Shaping a minibinder for a cnidarian calponin-homology domain

How can a small helical protein cover exposed hydrophobic side chains while also accommodating the charged groups beside them? That is the problem posed by this site on a calponin-homology (CH) domain-containing protein from Cnidaria, where phenylalanine, methionine and proline lie close to several glutamates and an arginine.

Target sequence: MAEKNASETKMDWDKKYDVALEQAVFRWIAGVLEDATLFDGVSGPNQFKDKLKNGEILCNLMNKLQAGIIKKFKKNAKMPFQQMENIGFVNEAMRNYGVQAEYIFVTVDLFEGQNIPQVLLSLRNLGDVATGKGIKPAFSL

Starting binder, 64 residues: QSPAYEEFMAELEEYLERYGVRGSPEAERLRQEIVELFEAGQERRALRAFAEFFDALLAARRRQ

Predicted structure:
């Protein structure tokens, strides 16, 4: 088994990266968004971050879960301020949708890749809440 | 100040105006921190400083 690189020291000490959870979250998001190939080839904290950090996929997810929960966000956001603003909208939407605050990540967790396990925890709990509201597909590990 | 600094600050001021906080003490502390970070060559940390400021701004507005 390969040793983890130095960039994971603090994140690994706090949480081990759960690839199975990551893939379950990806399956669920892709299912809700009806885009089966959305996360093809994406695995691990760095690719997770790069795929999601502009906030667009997650904003679209929230609006699919509850139409209009995010009134406005920047599509194809290339500028860091736009991306961080989108992420902020996602976090507020998750809170309004019913995710408990202790599970919700802070912007740098995703934008900088500072704590991807926390982002996964947020999305797992979002999936649980959505499943309880009858959203299809249901989230499952 | 560098062209990168000037571009960053122009964009920041647009966001501060949009959220109505250009004159707040929090915005002023952010500006000072960003000046220091750019002088130290730490532009990525300036983005982090904004992210933390913005998270706090949204949390404060929700409590209103």
């Amino acid at each position: 088994m390969a040793e983890k690189n130095a960039s994971e020291t603090k994140m690994d000490w706090d949480k081990k990266y759960d690839v199975a959870l990551e893939q379950a979250v990806f399956r669920w998001i892709a299912g809700v968004l009806e885009d089966a190939t959305l996360f093809d080839g994406v695995s691990g904290p760095n690719q997770f971050k790069d795929k999601l950090k502009n906030g667009e996929i997650l904003c679209n997810l929230m609006n699919k879960l509850q139409a209009g929960i995010i009134k406005k966000f920047k599509k194809n956001a290339k500028m860091p301020f736009q991306q961080m603003e989108n992420i902020g909208f996602v976090n507020e939407a998750m809170r309004n949708y019913g995710v408990q605050a202790e599970y919700i990540f802070v912007t740098v967790d995703l934008f900088e890749g500072q704590n991807i396990p926390q982002v996964l925890l947020s999305l797992r709990n979002l999936g649980d809440v959505a499943t309880g509201k009858g959203i299809k597909p249901a989230f499952s590990l | 100040q560098s062209p990168a600094y000037e571009e960053f600050m122009a964009e920041l001021e647009e966001y501060l105006e949009r959220y109505g906080v250009r004159g707040s003490p929090e915005a002023e502390r952010l500006r000072q921190e960003i000046v220091e970070l750019f002088e130290a060559g730490q532009e990525r940390r300036a983005l982090r400083a904004f992210a933390e400021f913005f998270d706090a701004l949204l949390a404060a507005r929700r409590r209103q």

The binder begins with helices 1 and 3 against the target. Its F8, L12, Y15, L47 and F50 gather around target F81, while its R18, R44 and R62 pair with target E85, E112 and E92, respectively. Each variant is made from the best design so far, called the template, and compared with it. Every structure and outcome here reflects how a prediction model sees the interface, and none comes from an experiment.

What does Y15→I do in helix 1? It is predicted to strengthen binding, and it enters the template. The tyrosine lies against target F81 and E85 and hydrogen-bonds to the glutamate. Isoleucine keeps only the F81 contact, but binder E7 now reaches target M79, and binder F8 reaches M79 and P80. A smaller side chain may let the helix settle against this hydrophobic patch, repaying the lost hydrogen bond.

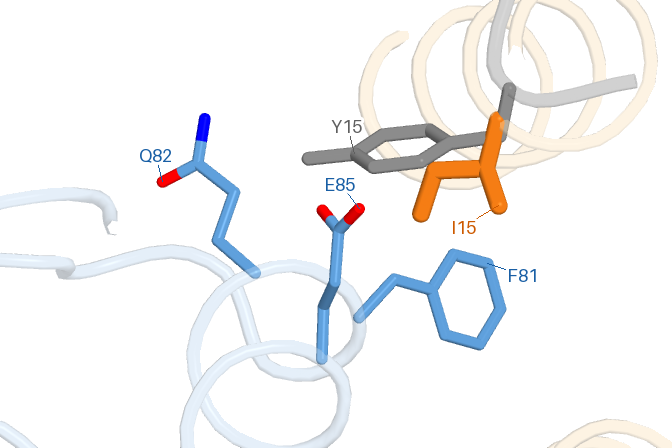
Y15→I near target F81, Q82 and E85, with the old side chain in gray, the new one in orange and target residues in blue. In every panel, a dashed line is a polar contact in that particular model; the discussion ignores those that don't recur across predictions.

How does R18→P/R62→K fare? The calculation strongly disfavors it. In the template, binder R18 forms a salt bridge with target E85, and binder R62 forms one with target E92. Neither replacement holds a steady contact, and binder Y19 loses its hydrogen bond to E85 as well. New contacts, including a bridge from binder R61 to E92, do not make up the difference. Proline may also distort helix 1, though the effects of the two mutations cannot be separated.

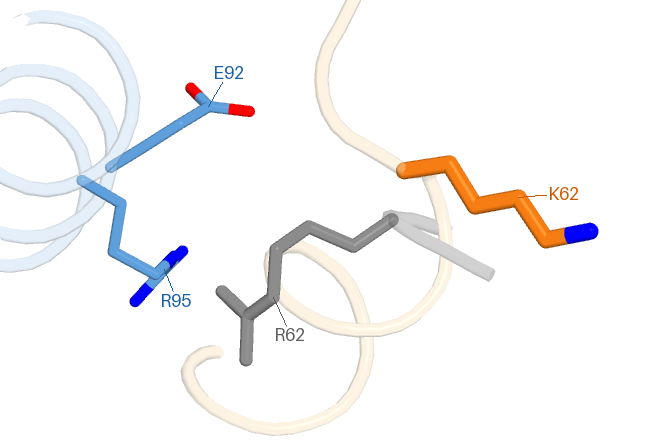
R62→K, shown with target E92 and R95.

What follows from reversing a charge with R62→E? This variant scores far below the template. The arginine pairs with target E92 while sitting near the like charge of target R95. Glutamate inverts the arrangement, pairing with R95 and facing the negative E92, and binder L58 loses its contact with E92. The two salt bridges are apparently not interchangeable, perhaps because the one to E92 better positions the end of helix 3.

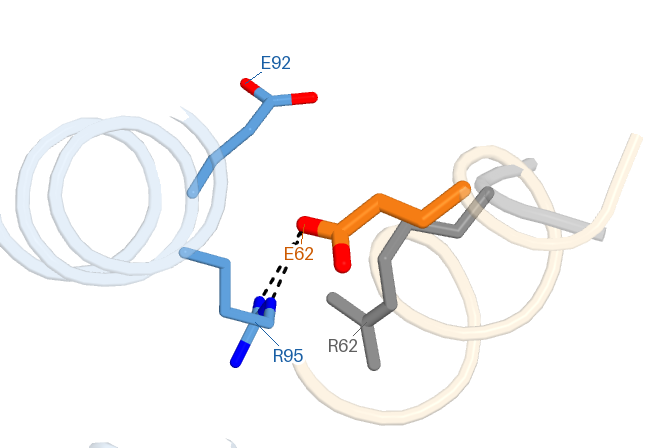
R62→E beside target E92 and R95.

Does trimming a ring with F8→V matter? The computed result is about the same, so the template keeps F8. Phenylalanine rests on target M79 and P80, whereas valine touches target F81. Nearby, binder I15 gains contact with target E85 and binder E11 leaves F81. One set of packing contacts seems to substitute for another.

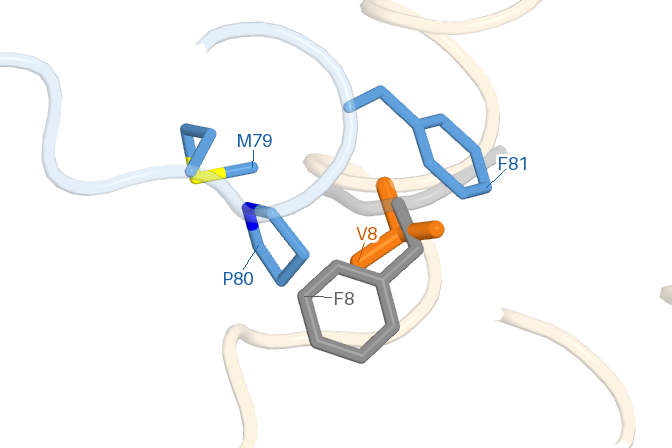
F8→V with target M79, P80 and F81.

What happens when two aromatic residues become asparagine, in Y19→N/F50→N? The pair is computed to be highly unfavorable. In the template, Y19 hydrogen-bonds to target E85, and F50 lies against target F81 and M84. The variant cannot be placed on the target with confidence, so its contacts are unknown. Putting a small polar group in place of F50 plausibly damages the hydrophobic interface or the binder's fold, but Y19→N may contribute too.

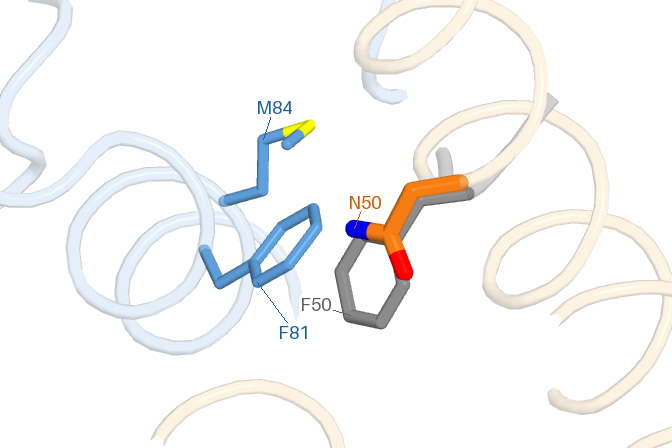
F50→N, shown with target F81 and M84.

What about I34→L, a swap of isomers in helix 2? It is favored by the calculation and carried forward. Isoleucine only grazes target F81, while leucine packs against the ring. Since the two have the same size and similar hydrophobicity, shape is the likely reason: branching farther from the backbone may put leucine's methyl groups within better reach of F81.

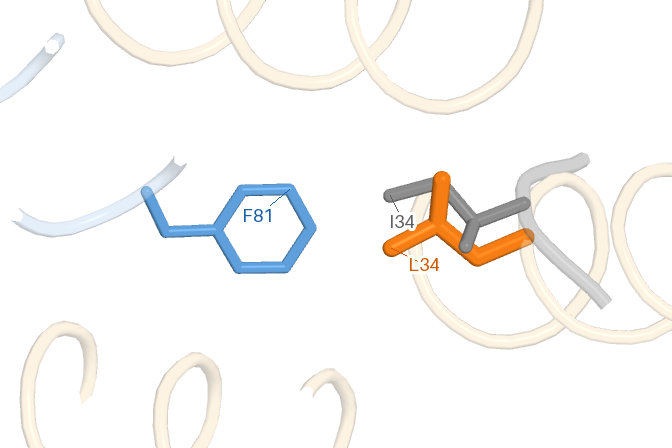
I34→L next to target F81.

Does removing a charge with R44→A change the picture? Predicted binding is essentially unchanged, and R44 stays. In this template the arginine only brushes target E112, as does the alanine, so there is probably little to lose. Binder R48 gives up a hydrogen bond to target Q114 at no evident cost.

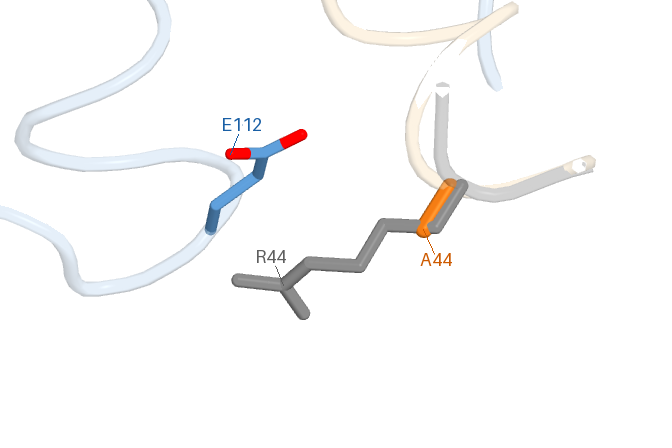
R44→A and target E112.

How does F8→Y/Y19→H compare? It scores above the template, and both mutations are kept. Tyrosine at position 8 covers target M79, P80 and F81, just as phenylalanine does. Histidine at 19 preserves the hydrogen bond to target E85 and adds packing against target F89. Binder E11 also gains contact with M79 and no longer sits near the like charge of E85. Added packing and reduced repulsion could both help, but neither mutation is tested alone, so the gain belongs to the pair.

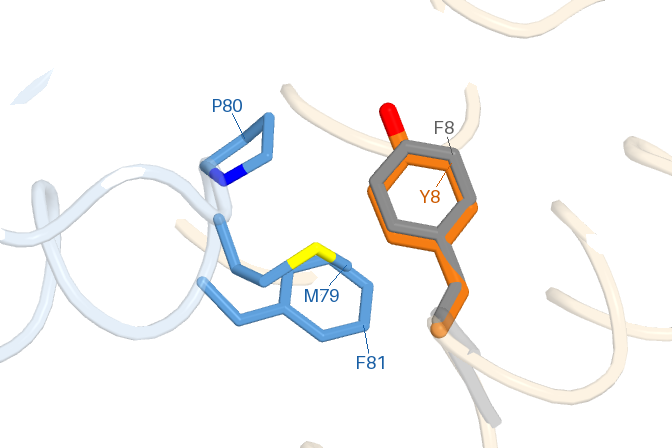
F8→Y alongside target M79, P80 and F81.

What does the isomer swap L12→I bring? It is predicted to weaken binding. Either side chain touches target F81, but with isoleucine, binder L34 loses its contact with that ring, and binder L58 and R62 stop packing against target E92. A branch next to the backbone may shift the helices enough to loosen even distant parts of the interface.

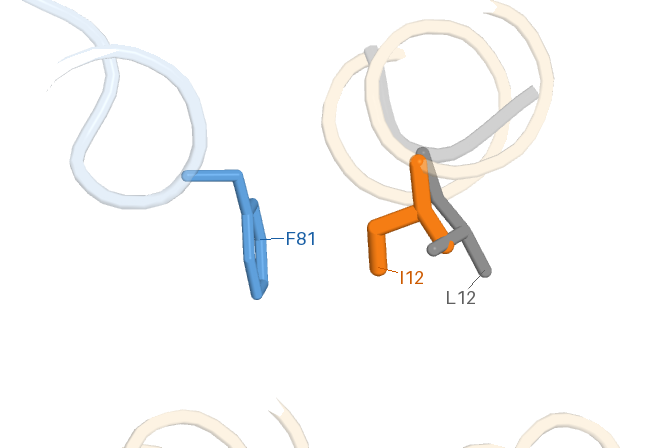
L12→I beside target F81.

What is the effect of I15→R/F54→V? This combination is disfavored by the calculation. Binder I15 packs against target F81 and E85, and arginine trades that packing for a salt bridge to E85. Binder F54 also rests on E85, whereas valine scarcely reaches target M84, E85 and G88. Elsewhere, binder R18 gains a hydrogen bond to the backbone of target K72, but binder R62 loses its bridge to target E92. The new polar contacts seem not to repay these losses, although either mutation could be responsible.

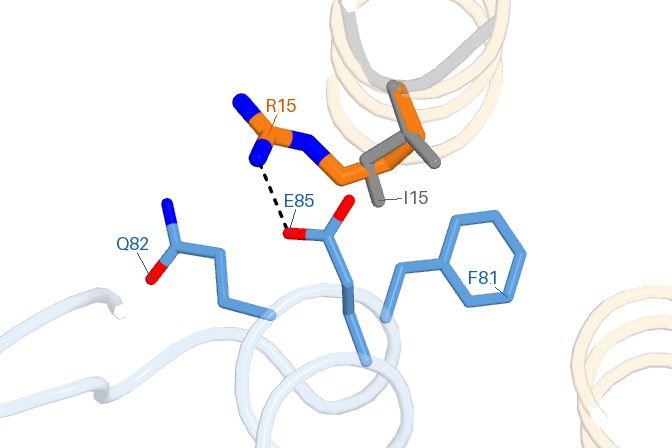
I15→R with target F81, Q82 and E85.

How does a flexible side chain fare in L12→M? It scores level with the template, which retains leucine. Methionine packs against target F81 as leucine does, and the other contacts hold. Taken with L12→I, this suggests that position 12 accepts more than one hydrophobic side chain but is sensitive to branching at the beta carbon.

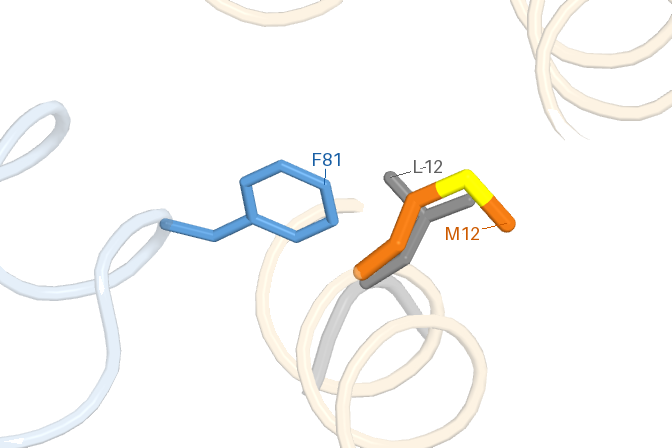
L12→M next to target F81.

What comes of R18→Q/L58→K? These mutations are computed to be unfavorable together. Glutamine replaces the salt bridge to target E85 with a hydrogen bond to target K74. Leucine at 58 lies against target G88 and E92, while lysine touches only E92 and forms no salt bridge despite its charge. Glycine leaves an open patch of helix that leucine can cover, so the cost may come from uncovering it, from losing the E85 bridge, or from both.

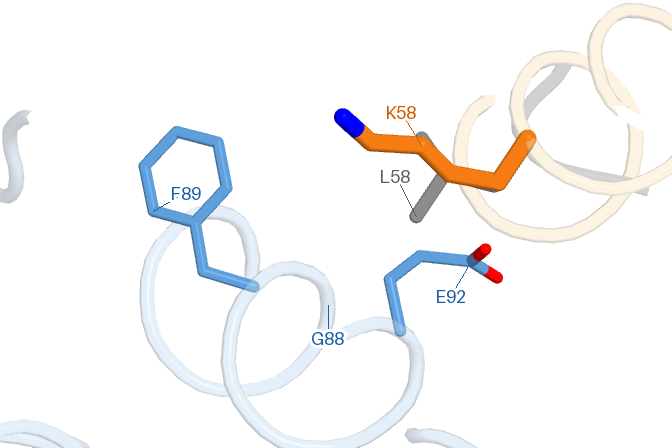
L58→K near target G88, F89 and E92.

Does shortening a side chain with R48→S make a difference? The calculation has no clear preference, and R48 remains. Its salt bridge to target E112 becomes a hydrogen bond from serine to the same residue. This part of the site appears to accept a neutral polar partner about as readily as a charged one.

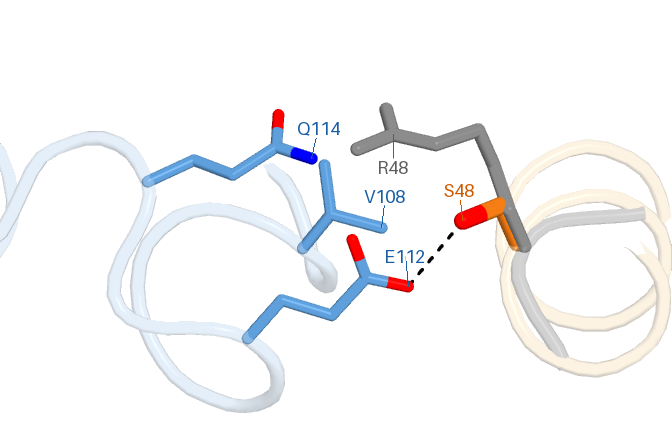
R48→S with target V108, E112 and Q114.

What does E52→A do in helix 3? It leaves predicted binding about where it is, and the template stands. Neither residue makes a lasting contact with the target, which probably explains the indifference. Binder R48 gains some packing against target E112 without a discernible benefit.

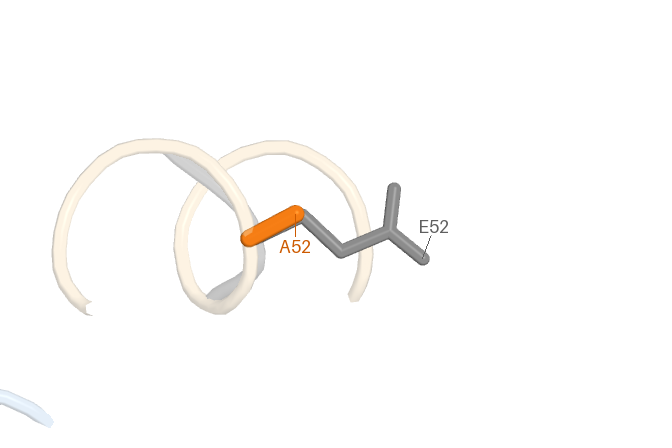
E52→A, with no target residue close enough to be drawn.

How does L47→H/D55→E turn out? It is computed to be roughly neutral and is not adopted. Histidine keeps leucine's contacts with target P80, M84 and F111, loses F81 and adds a hydrogen bond to target E112. Glutamate, like aspartate, hydrogen-bonds to both the backbone and the side chain of target T107. Binder F54 gains target F89, while a few contacts lapse, including the bridge from binder R48 to E112. Gains and losses may simply offset each other.

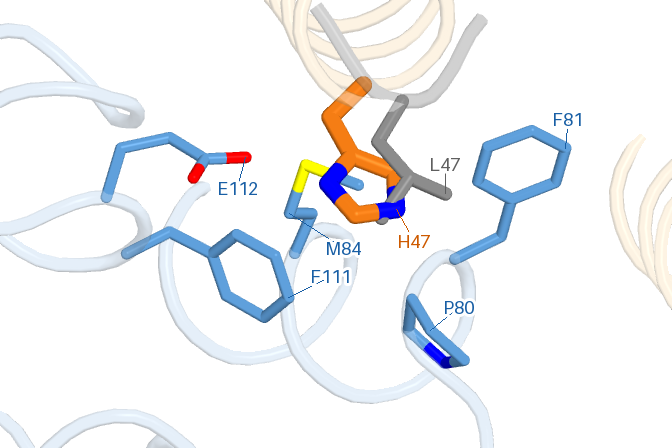
L47→H among target P80, F81, M84, F111 and E112.

What is the result of L47→M? The variant scores about the same as the template, so leucine stays. Both side chains contact target P80, F81, M84 and F111, although binder E7 loses touch with target M79 in the variant. Methionine seems to fill this hydrophobic space about equally well.

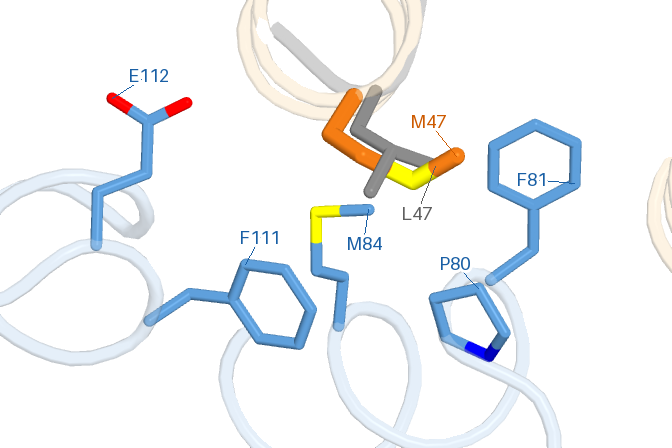
L47→M, shown with target P80, F81, M84, F111 and E112.

The best design overall carries F8→Y/Y15→I/Y19→H/I34→L. It scores far above the starting binder, and its interface is predicted with confidence.

Final sequence: QSPAYEEYMAELEEILERHGVRGSPEAERLRQELVELFEAGQERRALRAFAEFFDALLAARRRQ

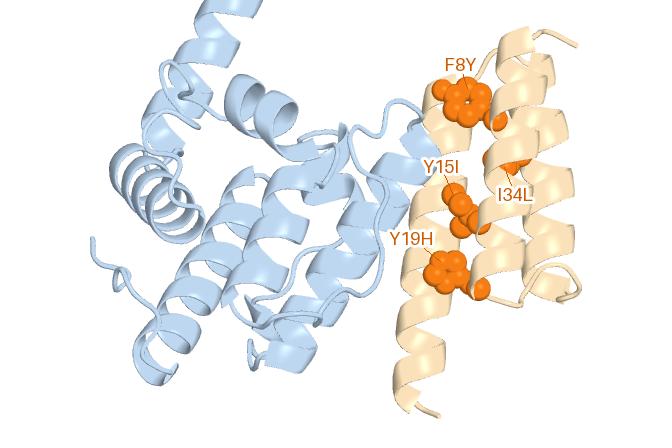
The whole final complex, with the target in pale blue, the binder in pale orange and the side chains that differ from the start as orange spheres.

For this target, the predictions favor a hydrophobic enclosure for F81 built from all three binder helices, through Y8, L12, I15, L34, L47 and F50. Shape matters within it: isoleucine is preferred to tyrosine at 15, and leucine to isoleucine at 12 and 34, while methionine is tolerated at 12 and 47. Around that center, the favored design meets target E85 with binder R18 and H19, the histidine also touching target F89. It offers target T107 a carboxylate from position 55, lays binder F54 and L58 along the target helix from E85 to E92, and pairs E92 with an arginine at 62.

Binder positions 44, 48 and 52 each accept a small side chain with little computed effect. The predictions argue against a negative charge at 62 and isoleucine at 12. With less certainty, because the evidence comes from paired mutations, they also discourage replacing R18, especially with proline, putting asparagine at 19, shrinking F54, or exchanging the hydrophobic side chains at 15, 50 and 58 for polar or charged ones.